Student: The target is a bacterial stabilization protein, possibly a single domain of it, and the site spans a strand and neighbouring helices. The binder is a nanobody, and both chains are numbered sequentially.

Target: MKLRYTLPALADLDSILTYVAEASPRGAARVQQRIQHVIDLLLTHPEIGLRTDDPDIRRLTTTPYPFLVFYEIGNEEIIIHAIRHGARDPGGMPGSHGSI

Starting binder: QVQLVESGGGLAKPGGSLRLSCVATGTDLKYYNAGWYRQAPGKDRELVAEINIFGNTKYADSVKGRFTISRDDAKNAVYLQMSDLKSEDTAVYYCNIDLVVIDDSYTGPDSYWGQGTRVTVSS

The two are predicted to dock like this:
């Protein structure tokens, strides 16, 4: 099982880590390690993410951080499509408030 | 054209140190996982160390605590700091990069290898 990223997903990651690092360089390192850990879990547990409206796309939260990893289970590969802040999609959770 | 240029190999005594460098040209290293492999005479090529796009590392058991892989994406370079060298570390060392980006318009190889740099550890 191999990890792959779209160019938008790499840009998302860079933007998130740059944003966090401006406030806290050590915080950016912790966020990066957590995102990496969550993504690594997909190599052994590819189906742990919630299904989205796109039948090919699942999403997984980077708890305790508010980031969502959007991914696809391909042939012997996991493709990371996007990494988004959960507060930017609060309406996607019925009856929920966006994360802060 | 993508090229990997390795340097830093040579002769060392047991207990000595060497630092291997691998500079990529023709591409942007930030899109690749990177690693160092080695092949001793009469043996299969083996992974020594790898470093992913996040900077997370993995090491062969035989080198843990003695070798350190690092990357500097601004310099487009991957490094292997070798310390406490032993005769069994004698091999040709190869730099490798593996593309982690999916791009439907890309038709080139996913993986690139350097030509190798020789490390000899002898008393």
């Amino acid at each position: 099982m191999k990890l792959r990223y779209t160019l938008p997903a790499l840009a998302d990651l860079d933007s998130i880590l740059t944003y966090v690092a401006e406030a806290s360089p050590r915080g950016a390192a912790r966020v990066q390690q957590r995102i990496q850990h969550v993504i690594d879990l997909l190599l052994t547990h590819p189906e742990i993410g919630l299904r989205t409206d796109d039948p090919d796309i699942r999403r997984l939260t980077t708890t305790p951080y508010p980031f969502l990893v959007f991914y696809e289970i391909g042939n012997e590969e996991i493709i990371i499509h996007a990494i988004r802040h959960g507060a930017r999609d609060p309406g996607g959770m019925p009856g929920s408030h966006g994360s802060i | 054209q993508v090229q990997l240029v390795e340097s830093g190999g040579g002769l060392a005594k047991p207990g000595g140190s060497l630092r291997l460098s691998c500079v990529a040209t023709g591409t942007d290293l930030k899109y690749y996982n990177a690693g160092w492999y080695r092949q001793a005479p009469g043996k299969d090529r083996e992974l020594v160390a790898e470093i992913n796009i996040f900077g997370n590392t993995k090491y062969a058991d035989s080198v843990k605590g003695r070798f350190t892989i690092s990357r500097d994406d601004a310099k487009n370079a991957v490094y292997l700091q070798m310390s406490d060298l032993k005769s069994e570390d004698t091999a040709v060392y190869y730099c490798n990069i593996d593309l982690v980006v999916i791009d439907d318009s890309y038709t080139g190889p996913d993986s690139y290898w350097g030509q190798g740099t020789r490390v000899t550890v002898s008393s």

How do they meet?

Tutor: The binder's CDR3 pairs with the target's backbone at Tyr5, while CDR1 and CDR2 lean on the helices. Every structure and outcome here is computed rather than measured, with effects drawn from comparing predicted complexes.

Student: With L99W and V101Y as the first step, does the binder hold on more firmly?

Tutor: No, far less firmly, by prediction. Originally, binder Leu99 hydrogen-bonds through its backbone to target Arg4, and binder Val101 rests against target Leu7. The variant has no reliable placement, so crowding by the larger rings is only a guess. The starting design stays.

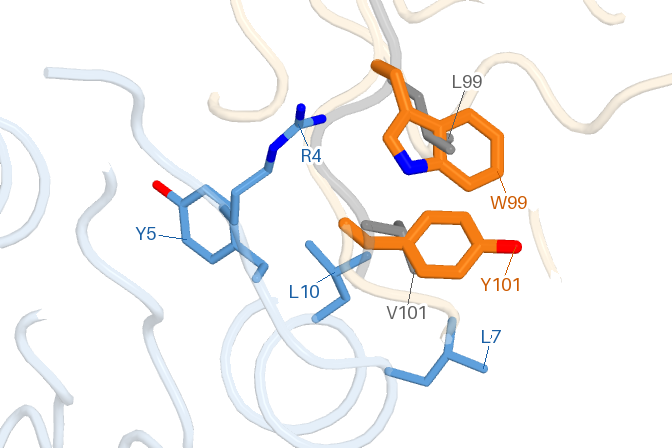
L99W and V101Y, with old side chains gray, new ones orange, and target Arg4, Tyr5, Leu7 and Leu10 blue. Each close-up shows one of several predicted models, with close polar atoms joined by dashes; some don't hold up in repeat predictions, and the text doesn't count them.

Student: If the binder carries L99Y and I102A, does binding get stronger?

Tutor: Yes, it is predicted to strengthen. Binder Tyr99 and Ala102 keep the backbone bonds to target Arg4 and Tyr5, and the small alanine leaves Arg4 but still meets target Ile79. Binder Asp110 gains a salt bridge to target Lys2, and binder Asn56 reaches target Gln36. Neither edit can be credited alone, and both enter the current lead.

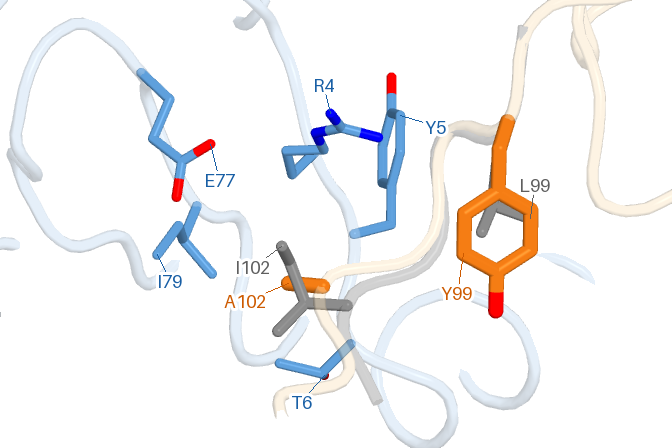
L99Y and I102A near target Arg4, Tyr5 and Ile79.

Student: Would I53V and F54M make the binder better?

Tutor: Probably, yes, the prediction says. Binder Val53 keeps target Tyr5 and adds Leu10. Binder Phe54 lies against target Tyr5, Leu13, Gln32 and Gln36; methionine trades Tyr5 and Gln32 for Leu17 and Ile35, perhaps because a flexible nonpolar chain fits between the helices more easily. Binder Asn52 also gains a hydrogen bond to target Gln36. The pair carries forward.

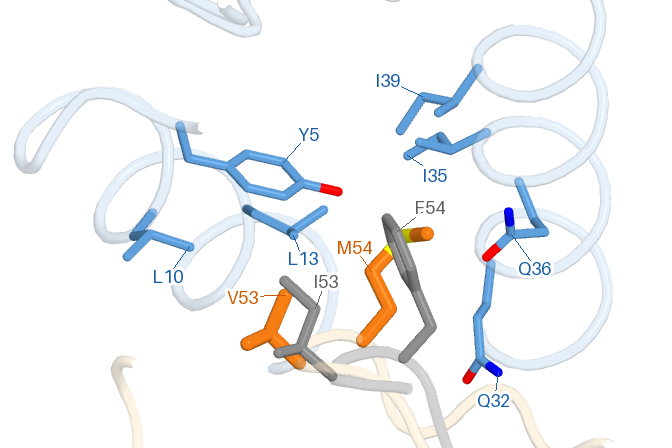
I53V and F54M among target Tyr5, Leu10, Leu13, Ile35 and Gln36.

Student: Do K30I and V101A do anything to binding at all?

Tutor: Yes, they greatly weaken predicted binding. Binder residue 30 only grazes target Leu10 either way. Binder Ala101 loses valine's snug contact with target Leu7, and binder Ala102 slips off target Ile79. That points to lost nonpolar packing, though the edits aren't separated. Both are dropped.

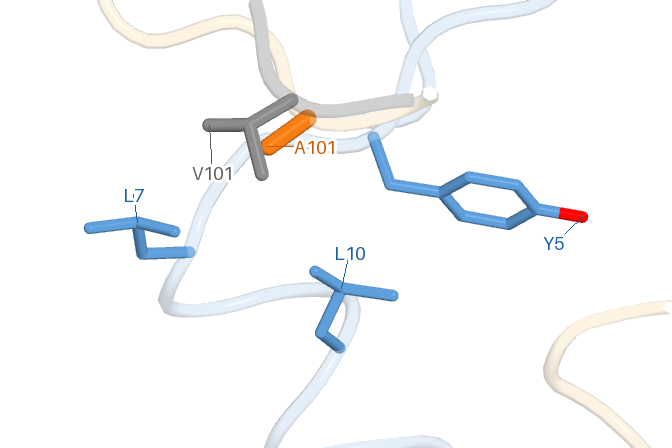
V101A beside target Tyr5, Leu7 and Leu10.

Student: Tell me what Y99N does to affinity.

Tutor: It lowers the computed affinity, so binder Tyr99 stays. Asparagine keeps the backbone bond to target Arg4. Elsewhere, binder Val100 replaces Val53 against target Leu10, and binder Met54 gains a backbone bond to target Gln32. These shifts don't clearly explain the loss.

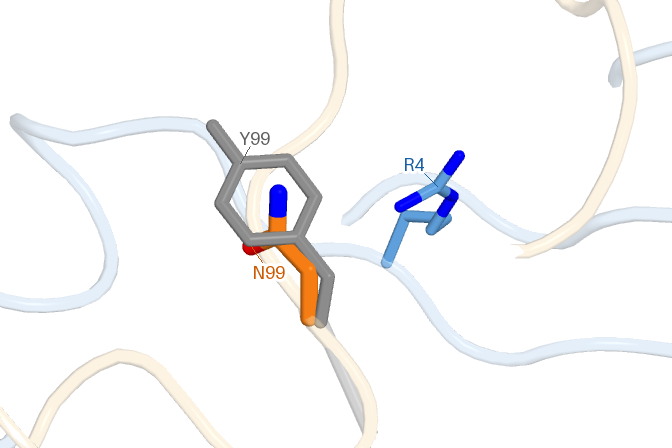
Y99N beside target Arg4.

Student: Hypothetically, would A102W and D110E make binding worse or better?

Tutor: Neither, as modelled. Binder Trp102 adds contact with target Arg4 while keeping Ile79 and the backbone bond to Tyr5. Binder Glu110 bridges to target Lys2 and Arg4 just as aspartate does, suggesting that charge matters more than length. The current lead stands.

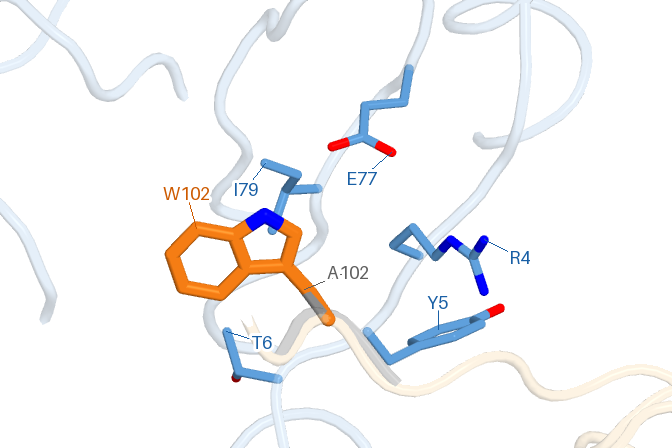
A102W near target Arg4, Tyr5 and Ile79.

Student: With M54F and A102I, is the hold any firmer?

Tutor: No, it is predicted to be far looser. Binder Phe54 gains target Tyr5, Ile39 and a backbone bond to Gln32, but loses Leu17. Binder Ile102 keeps alanine's contacts and adds target Thr6. Touching more residues needn't mean fitting better, and the rigid ring may sit awkwardly. Neither edit is kept.

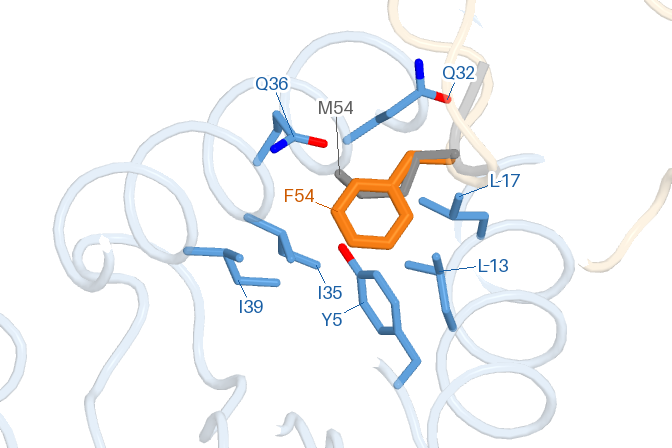
M54F among target Tyr5, Leu13, Leu17, Ile35 and Ile39.

Student: If it carries M54I and G55L, does binding strengthen?

Tutor: No, expected binding stays about the same. Binder Ile54 loses target Leu17 but keeps Leu13, Ile35 and Gln36, so another aliphatic chain seems acceptable, even without Leu17. Binder Leu55, like glycine, hardly reaches target Gln32. The current lead is unchanged.

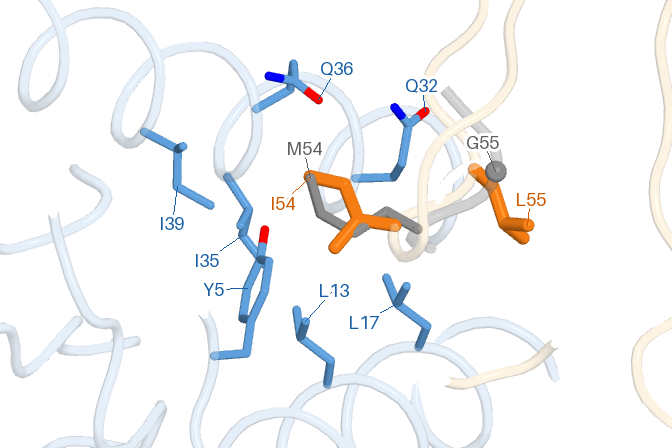
M54I and G55L near target Leu13, Gln32, Ile35 and Gln36.

Student: Would Y31D improve the binder?

Tutor: Probably not; the prediction looks far worse. Binder Tyr31 rests on target Leu7, which aspartate merely brushes. Target Arg4 also loses its bonds to binder Tyr99 and Asp110. A charge beside nonpolar leucines is plausibly costly, and tyrosine stays.

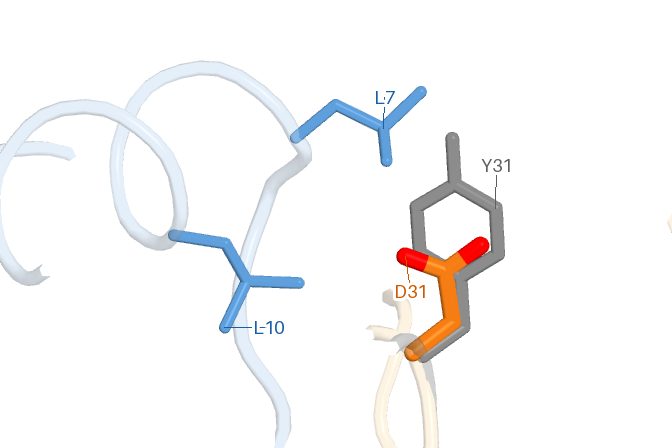
Y31D beside target Leu7 and Leu10.

Student: Does N56S do anything to binding?

Tutor: Not really, it's predicted to be neutral. Binder Ser56 touches target Gln36 as asparagine does, so these small polar residues appear interchangeable. The edit isn't adopted.

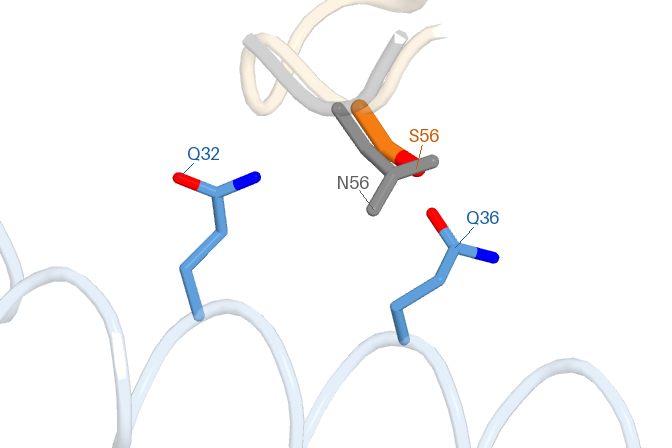
N56S beside target Gln32 and Gln36.

Student: What do M54Q and V101D do to affinity?

Tutor: They sharply lower predicted affinity and are discarded. Binder Met54 and Val101 cover nonpolar target residues, including Leu13 and Leu7 respectively. Burying an amide and a charge there probably costs favorable contact with water, but the variant has no dependable pose to confirm that.

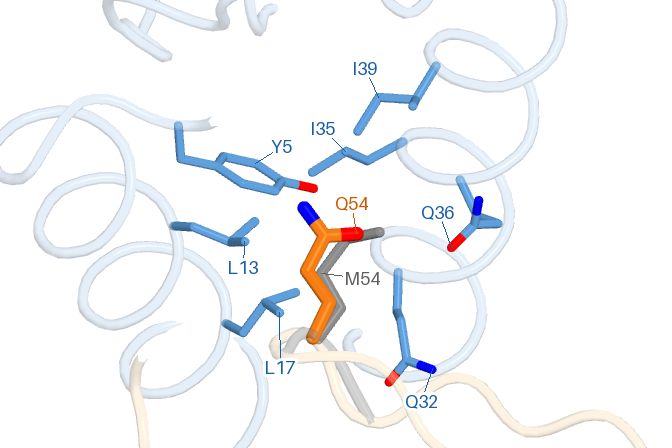
M54Q, laid onto the earlier design's pose, among target Leu13, Leu17 and Ile35.

Student: Would N56Y make binding worse or better?

Tutor: Better, by prediction. Where binder Asn56 meets only target Gln36, tyrosine spreads across Gln32, Gln33 and Gln36. Its broad ring plausibly covers these helix glutamines well. Binder Met54 also settles against target Gln32 and forms a backbone bond to it. Tyr56 joins the current lead.

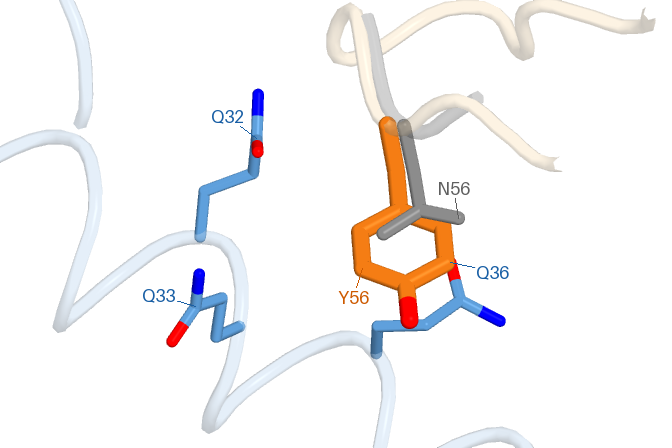
N56Y against target Gln32, Gln33 and Gln36.

Student: Given Y56M, does the binder hold on more firmly?

Tutor: No, less firmly, as computed, so tyrosine remains. Binder Met56 touches the same target glutamines, so the partners alone don't explain it. A flat ring may cover them better than a thin, flexible chain.

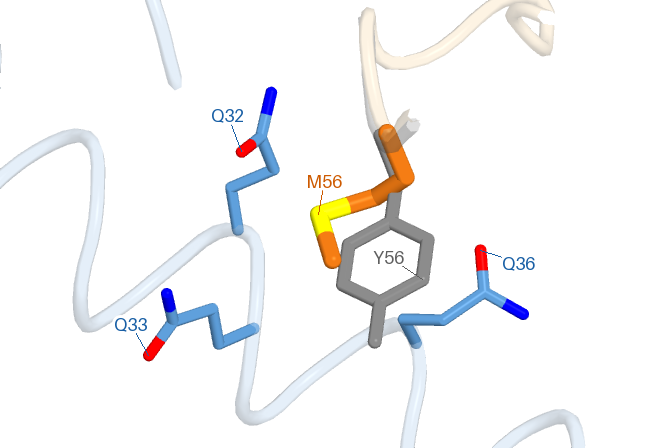
Y56M against target Gln32, Gln33 and Gln36.

Student: If it carries Y31I, does binding get stronger?

Tutor: No, modelled binding stays about the same. Binder Ile31 only skims target Leu7 and Leu10, giving up tyrosine's packing on Leu7. Aspartate loses that too, so its penalty more likely comes from charge. The current lead keeps Tyr31.

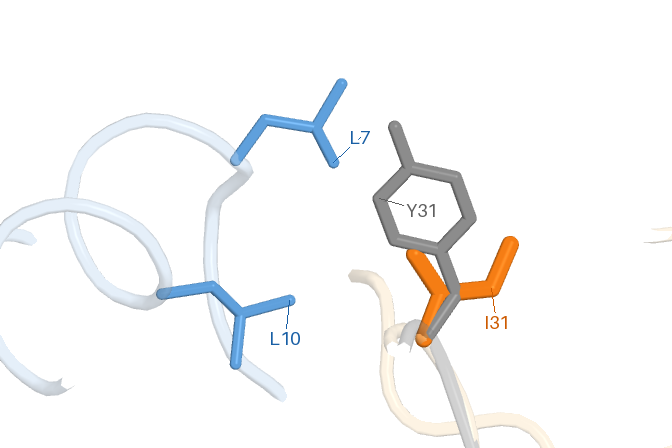
Y31I beside target Leu7 and Leu10.

Student: Would Y56N and Y99R make the binder better?

Tutor: Probably not; the prediction looks worse. Binder Asn56 loses target Gln33, while binder Arg99 retains the backbone bond to target Arg4. Undoing the earlier gain from tyrosine could account for this step, leaving arginine's effect unclear. Neither carries forward.

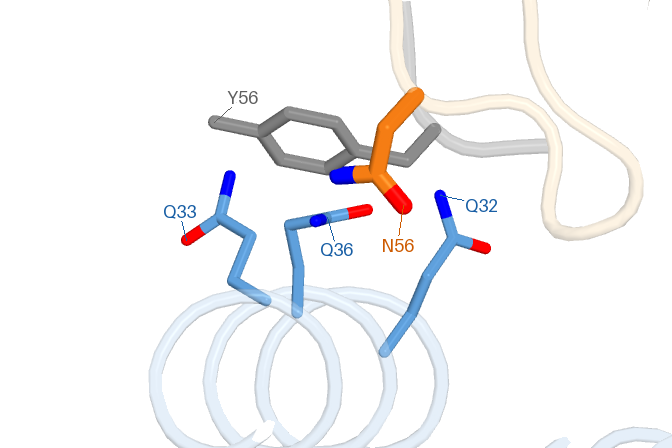
Y56N near target Gln32, Gln33 and Gln36.

Student: Do M54F and Y56N change binding at all?

Tutor: Yes, they weaken predicted binding greatly. Binder Phe54 keeps target Leu13 and the bond to Gln32 and gains Tyr5, but stops packing against Leu17, Gln32, Ile35 and Gln36. Binder Asn56 hydrogen-bonds to the backbone of target Gln32 but loses Gln33. The drop is larger than the gain from N56Y, suggesting that phenylalanine adds its own cost. Both are dropped.

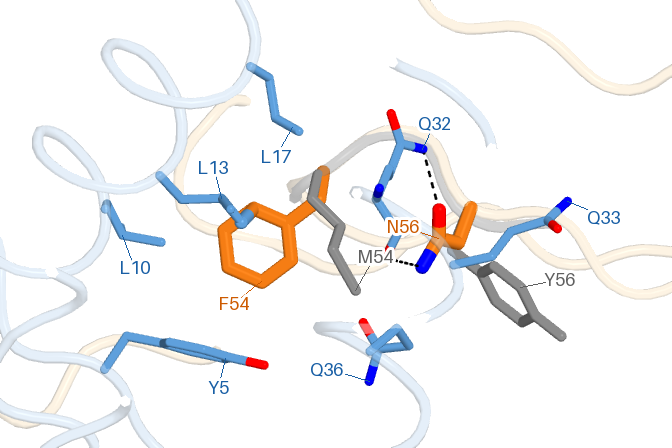
M54F and Y56N among target Tyr5, Leu13, Leu17, Gln32, Gln33 and Gln36.

Student: Which design is best overall?

Tutor: The one carrying I53V, F54M, N56Y, L99Y and I102A. It is predicted to bind far better than the start, with a confidently modelled interface.

Final binder: QVQLVESGGGLAKPGGSLRLSCVATGTDLKYYNAGWYRQAPGKDRELVAEINVMGYTKYADSVKGRFTISRDDAKNAVYLQMSDLKSEDTAVYYCNIDYVVADDSYTGPDSYWGQGTRVTVSS

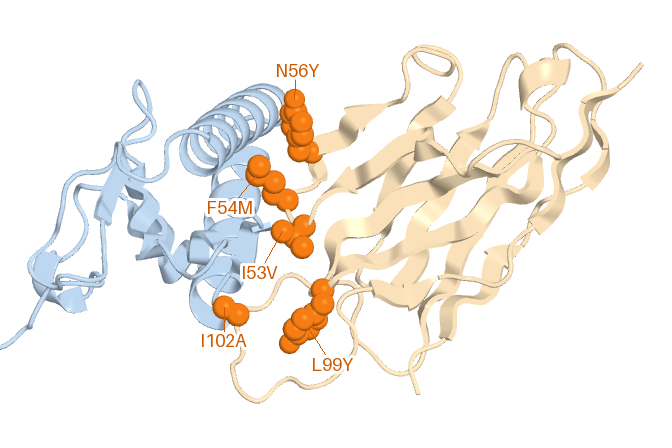
The whole final complex, with the target pale blue, the binder pale orange and side chains that differ from the start as orange spheres.

Student: So what does this target want from a binder?

Tutor: Along the strand, the predictions favor backbone pairing from binder Val100 and Ala102 to target Tyr5, tyrosine over asparagine at binder position 99, and an acidic residue at 110 facing target Lys2 and Arg4. Side-chain size at binder position 102 seems flexible.

On the helices, they favor binder Val101 against target Leu7, binder Val53 near target Leu10, and binder Asn52 bonding to target Gln36. Binder position 54 does best with an aliphatic chain such as methionine, and 56 with tyrosine across the target's glutamines.

They argue against aspartate at binder position 31 and, on the less direct evidence of paired edits, against phenylalanine or glutamine at 54 and against shrinking, enlarging or charging the binder's Val101.